# Reading an antibody interface on a Thermodesulfobacteriota glycosyltransferase

An aspartate in a target loop is the most distinctive residue of this site: in the starting model, the antibody holds it through backbone hydrogen bonds while placing an aspartate of its own close by. The target is a glycosyltransferase from Thermodesulfobacteriota, possibly a single domain of it, and the binder is an antibody Fv. All structures and binding effects described here are computed, and none has been measured.

Target sequence: MPSFQKLVILFTRYPQAGKCKTRLIPALGKDRAMMVYKELVSHILKRLDTFIASTSNTDLTIFFTGGSEQSMQEWLGHDYICEQQQGKDLGERMAMALIFGLNRKQDTLLIGSDCPGIDAAILKEGFQALQNNDLVIGPAHDGGYYLIGITGTLNPTLCSQLFTNIPWGSSIVYSETIALTEKLGLRTHILKKLHDIDTEEDLHYFYHRPHPQ

Starting Fv: VH: EVQLQESGPSLVKPSQTLSLTCSVTGDSNTKARYSWIRKFPGNKLEYMGYILFHGVTGYHPSLKSRISITRDTSKNQYYLQLNSVTTEDTATYYCARDMLKYWGQGTSVTVSS VL: DIVLTQSPATLSVTPGDSVSLSCRASQSVFNRLHWYQQKSHESPRLLIKYATRLVSGIPSRFSGSGSGTDFTLSINSVETEDFGMYFCQQFFTSQSTFGGGTKLEIK

A model of the two together, with the target as the first chain:
Amino acid sequence: MPSFQKLVILFTRYPQAGKCKTRLIPALGKDRAMMVYKELVSHILKRLDTFIASTSNTDLTIFFTGGSEQSMQEWLGHDYICEQQQGKDLGERMAMALIFGLNRKQDTLLIGSDCPGIDAAILKEGFQALQNNDLVIGPAHDGGYYLIGITGTLNPTLCSQLFTNIPWGSSIVYSETIALTEKLGLRTHILKKLHDIDTEEDLHYFYHRPHPQ
Amino acid sequence: EVQLQESGPSLVKPSQTLSLTCSVTGDSNTKARYSWIRKFPGNKLEYMGYILFHGVTGYHPSLKSRISITRDTSKNQYYLQLNSVTTEDTATYYCARDMLKYWGQGTSVTVSS
Amino acid sequence: DIVLTQSPATLSVTPGDSVSLSCRASQSVFNRLHWYQQKSHESPRLLIKYATRLVSGIPSRFSGSGSGTDFTLSINSVETEDFGMYFCQQFFTSQSTFGGGTKLEIK
């Protein structure tokens, strides 16, 4: 009998000047905005790798868009497992990635590349929540979410419906998703809210981090 | 082409610390994961642990209390330290990288009084 | 820990024979399995990555199959250079493990 195992998915875009962190381009130029994106991904990967090193039966897979497997290997090296994002929009791409985990019977956390505050404690809480819930969500201050996770036994049709008719890129993505989880009867756990890095005003949450007293 | 070379003592006394160095030449790619593997008499392989390019380490649970993997990127060297050795640590020790595609030649270590 | 069980422990064959080596995992590792060859006094050599992908420079008589818990390394028409030890390795978890090995020897 298969045992449930854990999957962490990191959603990335292969970095190209002009195509990542575009809201930073007016302030930083396209090359520096691309470097900010690369630094965010590197930071988040280190935190994911720290979590993976501290647990058992947890896999990490990078789902990318905007490049090829070869270009991802040139950027991140050969030691990460990479899969191409598939789907016509962000919702479909996230649904397909979560279904990848469902086909393997894995409890899965899907994580974006925008919130440097992600850490091992959040990931542990997320997986623990899936023992008693269908879904876990980590809200971002921009009105979206930085993490969405599902239990490995969730119905794939329900998984797909979570991403239907969501106004991607708006400040109401999180609230619309929560309303949809209630309509679908899904038991949902909410993680702490994190700051995303999207505009010039957000940069201090990554580059200027006050020390707690 | 990447080349890896293990160096260190061939004989260590019980209760001492085994210290090995992996020297890397022929490639400046700093994104690689480096691993230590040992082969016991009887041809059993054990994955001892690894160090990632950003410094995160992972260790075999049976070794966690006495193993340390470190590096000096300015020298392109990676180090294995195994404390409190016993005769059961007698093995050939290898360093490897890139999902164990590149291996060093191995260095034989005997733990004996 | 994920235990990999290789069988048989020893396989005696004549050059020209076709053989299959088994690796069975105690739980699913999906396609996160590699196969290695190690000849006497040499370092291990990666043959097959991700259960089925032949590594560049490895002869096409080698192939890998399987997924999940049951994996097979096949050698079509064994050559004299193929004798030695064969290991499977799972890298599904951060605490990677190896199988106990199969010795391929001349009959």

The prefixes H: and L: mark the binder's heavy and light chains, target residues have no prefix, and numbering is sequential along each chain. At the outset, the heavy chain meets that aspartate, Asp79, and the helix bearing Lys46 and Asp49. The light chain covers strand residues Asp59 and Thr61 and loop residue Ile81. Each mutant is built on the current lead and compared with it.

## 1. H:p.Tyr50Leu

With H:p.Tyr50Leu, predicted affinity decreases sharply, and the starting design remains the lead. The tyrosine, in CDR-H2, only grazes helical Ala53, yet the leucine mutant cannot be placed reliably on the target. So faint a contact does not explain the loss, though the ring may help support the binder's own loops.

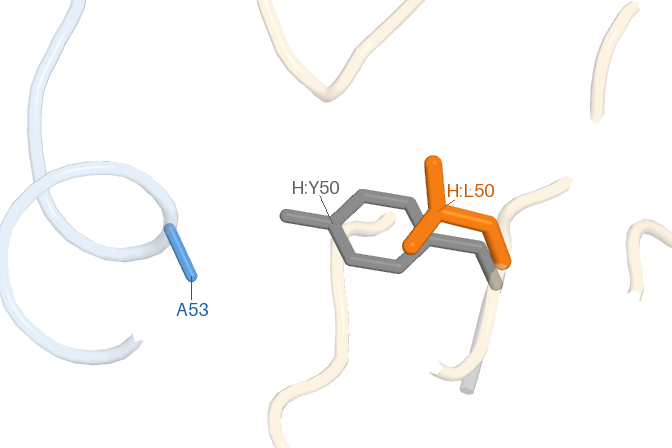
H:p.Tyr50Leu near Ala53, with the mutant laid onto the earlier pose, the old side chain gray, the new one orange and the target blue. These views use one predicted model apiece and draw its polar contacts as dashes; the discussion ignores those that don't recur across predictions.

## 2. H:p.Arg33Lys

H:p.Arg33Lys comes out far ahead in the prediction and becomes the current lead. In CDR-H1, both arginine and lysine rest against Asp79 and form a backbone hydrogen bond with it, so the contacts leave the gain unexplained. Lysine keeps the positive charge with a smaller end group, which may fit more easily beside this acidic residue.

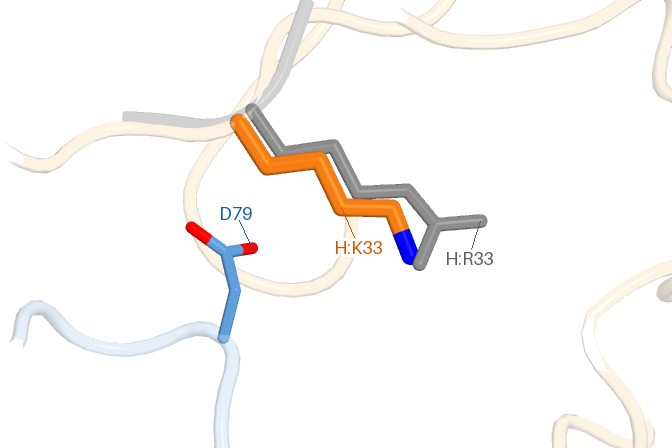
H:p.Arg33Lys beside target Asp79.

## 3. L:p.Arg53Gly

The L:p.Arg53Gly mutant is inferior by the score and is set aside. This CDR-L2 arginine forms a salt bridge with helical Glu69, whereas glycine makes no lasting contact. The backbone hydrogen bond between L:Ser28 and Gln5 also disappears. Losing the charge pair is the likeliest cause.

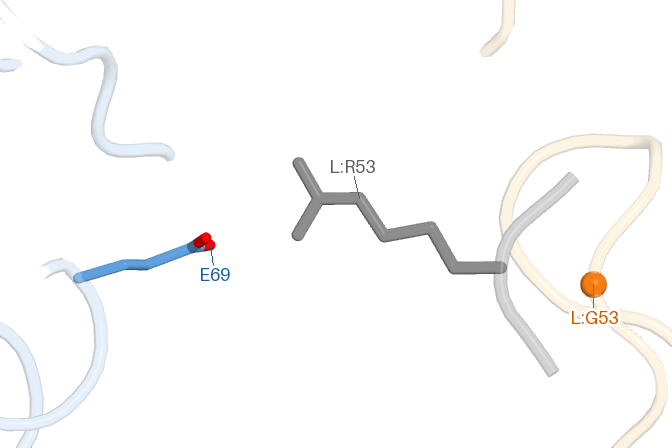
L:p.Arg53Gly with target Glu69.

## 4. L:p.Phe30Gln

Predicted affinity decreases steeply with L:p.Phe30Gln, so the phenylalanine stays. From CDR-L1, its ring lies against Gln5, Arg104 and Gln106, while glutamine reaches only Arg104. L:Ser28 also loses its hydrogen bond to Gln5, and L:Phe92 its contact with Asp59. A broad, flat ring seems to bridge these long side chains better than a flexible amide.

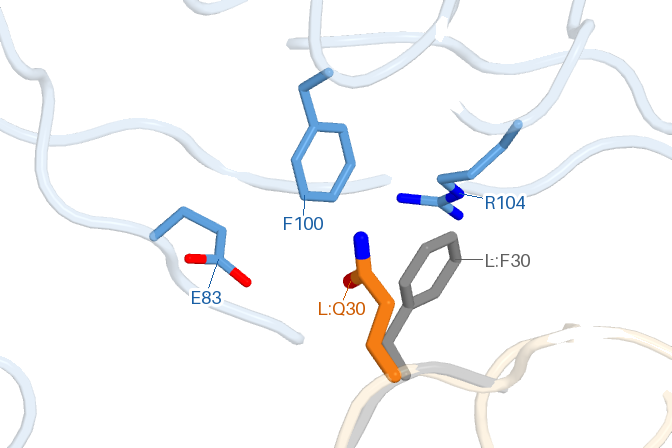
L:p.Phe30Gln with Glu83, Phe100 and Arg104, the old binder laid onto the new pose.

## 5. L:p.Arg32Trp

L:p.Arg32Trp falls far behind in the prediction and is dropped. The CDR-L1 arginine makes a salt bridge to Asp59, hydrogen bonds to Thr61 and leans on Ile81, despite the like charge of nearby Arg104. The tryptophan mutant has no dependable modelled pose. A bulky, neutral indole cannot supply the salt bridge and may also crowd this polar patch of strand.

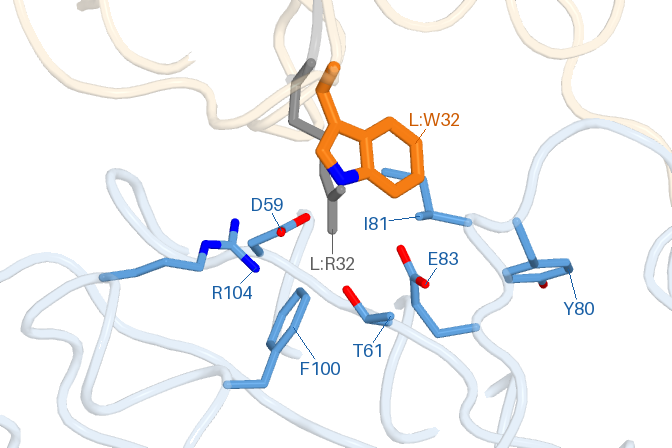
L:p.Arg32Trp laid onto the earlier pose, among Asp59, Thr61, Tyr80, Ile81, Glu83, Phe100 and Arg104.

## 6. L:p.Ser94Pro

For L:p.Ser94Pro, predicted affinity decreases, leaving the lead unchanged. The CDR-L3 serine only brushes Ile52 and Thr55. Proline sits more firmly against Ile52, but the hydrogen bond from L:Ser28 to Gln5 is lost. Proline restricts the backbone and has neither an amide hydrogen nor a hydroxyl, which may cost more than the added packing returns.

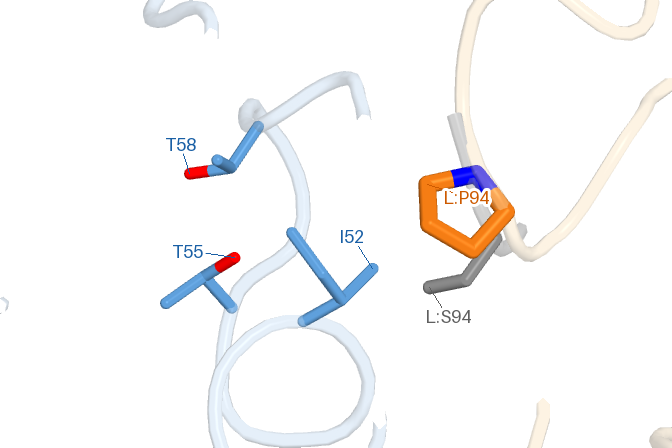
L:p.Ser94Pro near Ile52, Thr55 and Thr58.

## 7. H:p.Asp98Leu

By the score, H:p.Asp98Leu is markedly inferior, and the aspartate is retained. This CDR-H3 residue touches His78 and lies close to the like charge of Asp79. Leucine keeps the His78 contact and removes the apparent repulsion, so the target contacts do not account for the result. Perhaps the aspartate helps shape its own loop.

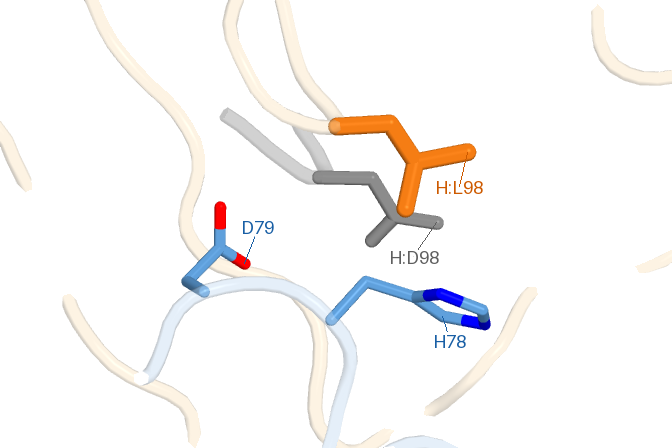
H:p.Asp98Leu beside His78 and Asp79.

## 8. H:p.Lys31Tyr

H:p.Lys31Tyr brings a large decrease in predicted affinity and is not carried forward. The CDR-H1 lysine lies along Leu76 at the end of a target helix. With tyrosine, the pose of the complex becomes uncertain. A slender, flexible chain may fit where a rigid ring cannot, although the lost charge could also matter.

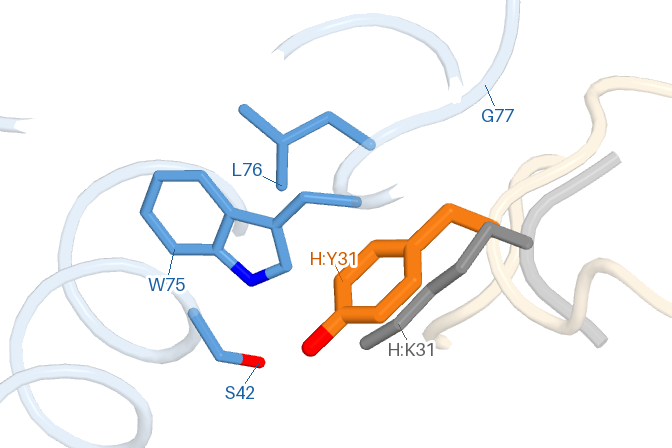
H:p.Lys31Tyr near Ser42, Trp75, Leu76 and Gly77.

## 9. H:p.Gly58Ala

With H:p.Gly58Ala, predicted affinity increases, and this mutant takes over as the current lead. Glycine at this CDR-H2 position has no persistent target contact, whereas the new methyl group meets Ala53. L:Ser94 also settles against neighbouring Ile52. The methyl plausibly fills a small nonpolar gap against the helix and may stiffen the binder's backbone.

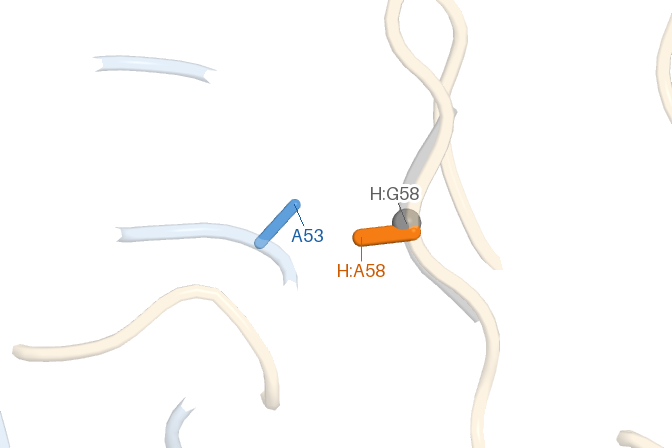
H:p.Gly58Ala facing target Ala53.

## 10. L:p.Phe92Ser

L:p.Phe92Ser is superior by the score and joins the two heavy-chain substitutions in the current lead. The CDR-L3 phenylalanine presses against Gln5 and Asp59, while serine only skims these and Thr58. Nearby, L:Phe30 trades Gln5 and Gln106 for Phe100, and L:Arg32 gains a salt bridge to Glu83. Removing the ring seems to let CDR-L1 find better partners, a nonpolar one for its phenylalanine and an acidic one for its arginine.

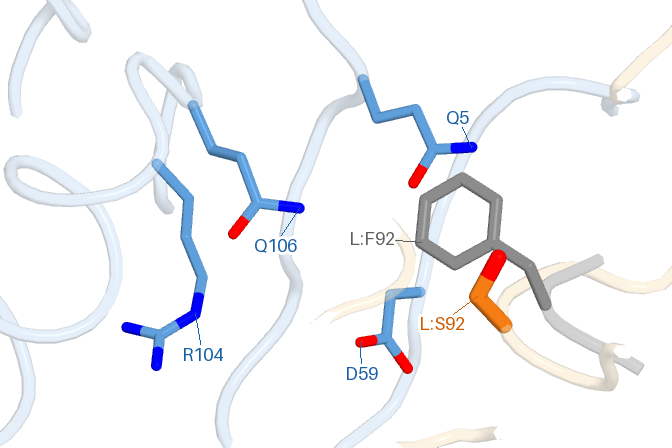
L:p.Phe92Ser with Gln5, Asp59, Arg104 and Gln106.

## 11. H:p.His54Lys

The H:p.His54Lys mutant comes out far behind in the prediction, so histidine stays. In CDR-H2, the imidazole rests against Lys46 and Asp49 and hydrogen bonds to the latter. Lysine keeps only the Lys46 contact, while H:Lys31 loses Leu76 and H:Val56 loses Thr50. A compact, largely neutral ring probably suits this mixed-charge helix face better than a positive chain next to Lys46.

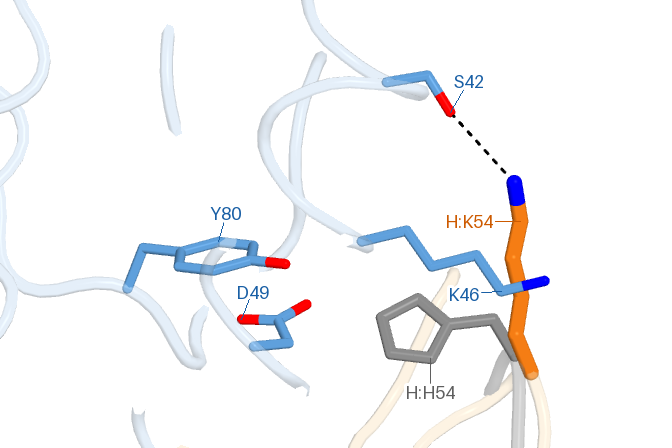
H:p.His54Lys among Ser42, Lys46, Asp49 and Tyr80.

## 12. L:p.Phe91Val

Predicted affinity decreases with L:p.Phe91Val, and the lead stands. The CDR-L3 phenylalanine reaches Ile81, which the shorter valine does not. L:Phe30 also loses Phe100, and L:Arg32 loses its bonds to Thr61 and Glu83. A new contact between H:Met99 and Tyr80 and a hydrogen bond from L:Ser94 to the Ser56 backbone are not enough to compensate. The ring may both cover Ile81 and brace CDR-L1.

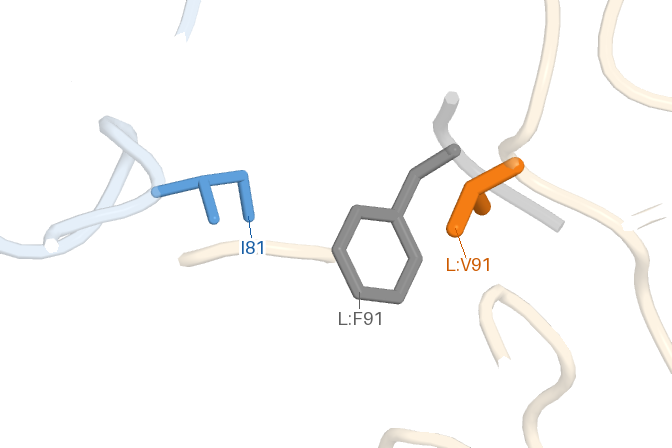
L:p.Phe91Val beside target Ile81.

## 13. L:p.Phe30Leu

L:p.Phe30Leu is far inferior by the score and is discarded. In the current lead, this ring spans helical Phe100 and Arg104, but leucine touches only Arg104. L:Ser94 also loses its packing and backbone hydrogen bond with Ile52. Since glutamine fares poorly here too, the position appears to need the size or flat face of an aromatic ring, beyond hydrophobicity alone.

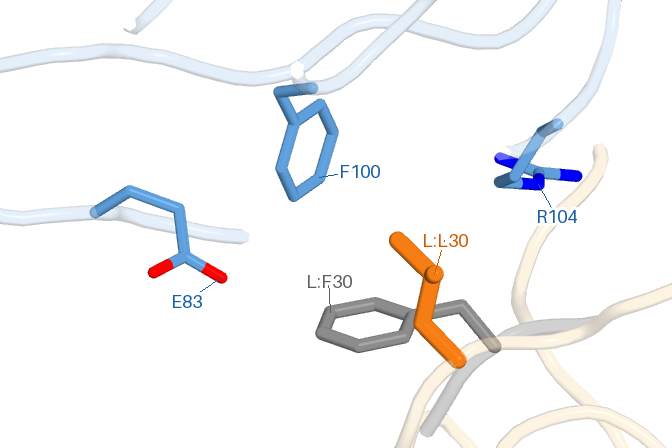
L:p.Phe30Leu with Glu83, Phe100 and Arg104.

## 14. L:p.Tyr50Asp

With L:p.Tyr50Asp, predicted affinity decreases greatly, and tyrosine is kept. This CDR-L2 ring covers Ile81, whereas aspartate makes no sustained contact, and L:Phe30 loses Phe100 as well. A short, charged side chain is a poor partner for isoleucine and may also be repelled by nearby Glu69.

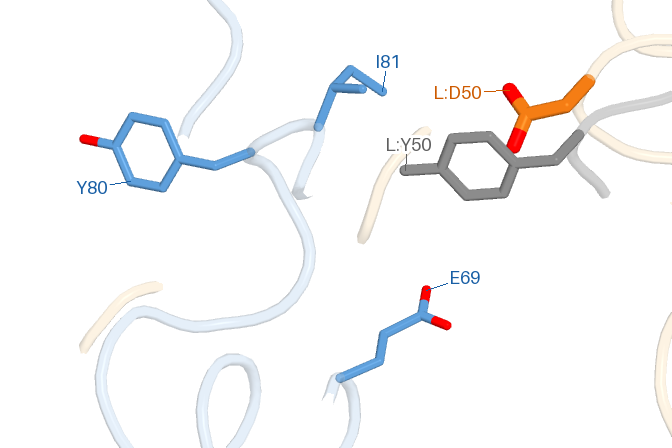
L:p.Tyr50Asp near Glu69, Tyr80 and Ile81.

## The resulting design

The best design of the run carries H:p.Arg33Lys, H:p.Gly58Ala and L:p.Phe92Ser. It comes out far ahead of the start in the prediction, and its interface is modelled with confidence.

Final Fv: VH: EVQLQESGPSLVKPSQTLSLTCSVTGDSNTKAKYSWIRKFPGNKLEYMGYILFHGVTAYHPSLKSRISITRDTSKNQYYLQLNSVTTEDTATYYCARDMLKYWGQGTSVTVSS VL: DIVLTQSPATLSVTPGDSVSLSCRASQSVFNRLHWYQQKSHESPRLLIKYATRLVSGIPSRFSGSGSGTDFTLSINSVETEDFGMYFCQQFSTSQSTFGGGTKLEIK

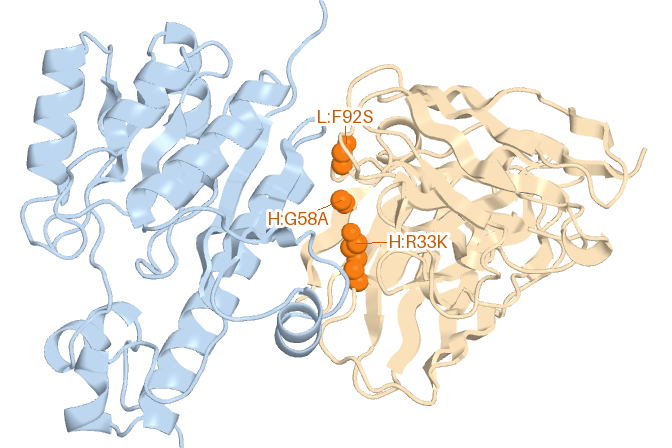
The whole final complex, with the target pale blue, the binder pale orange and the side chains that differ from the start as orange spheres.

## What this target wants from a binder

On the light chain, the predictions favor aromatic rings at L:Tyr50 and L:Phe91 around Ile81, and at L:Phe30 against Phe100 and Arg104. They favor positive charge toward the target's acids, with L:Arg32 pairing with Asp59 and Glu83, and L:Arg53 with Glu69. Serine is preferred to phenylalanine at L:92 and to proline at L:94, where it hydrogen bonds to the Ile52 and Thr55 backbone.

On the heavy chain, Asp79 is held by backbone hydrogen bonds involving H:Lys33, H:Asp98 and H:Met99, and the predictions prefer lysine to arginine at H:33. They also favor compact partners for the helix, H:His54 at Asp49 and H:Ala58 at Ala53, and the flexible H:Lys31 along Leu76.

The predictions argue against shrinking the rings that cover Ile81 and Phe100, putting rings at H:31 or L:32, and setting a lysine against Lys46. They also discourage swapping H:Tyr50 or H:Asp98 for leucine, even though one scarcely meets the target and the other faces a like charge.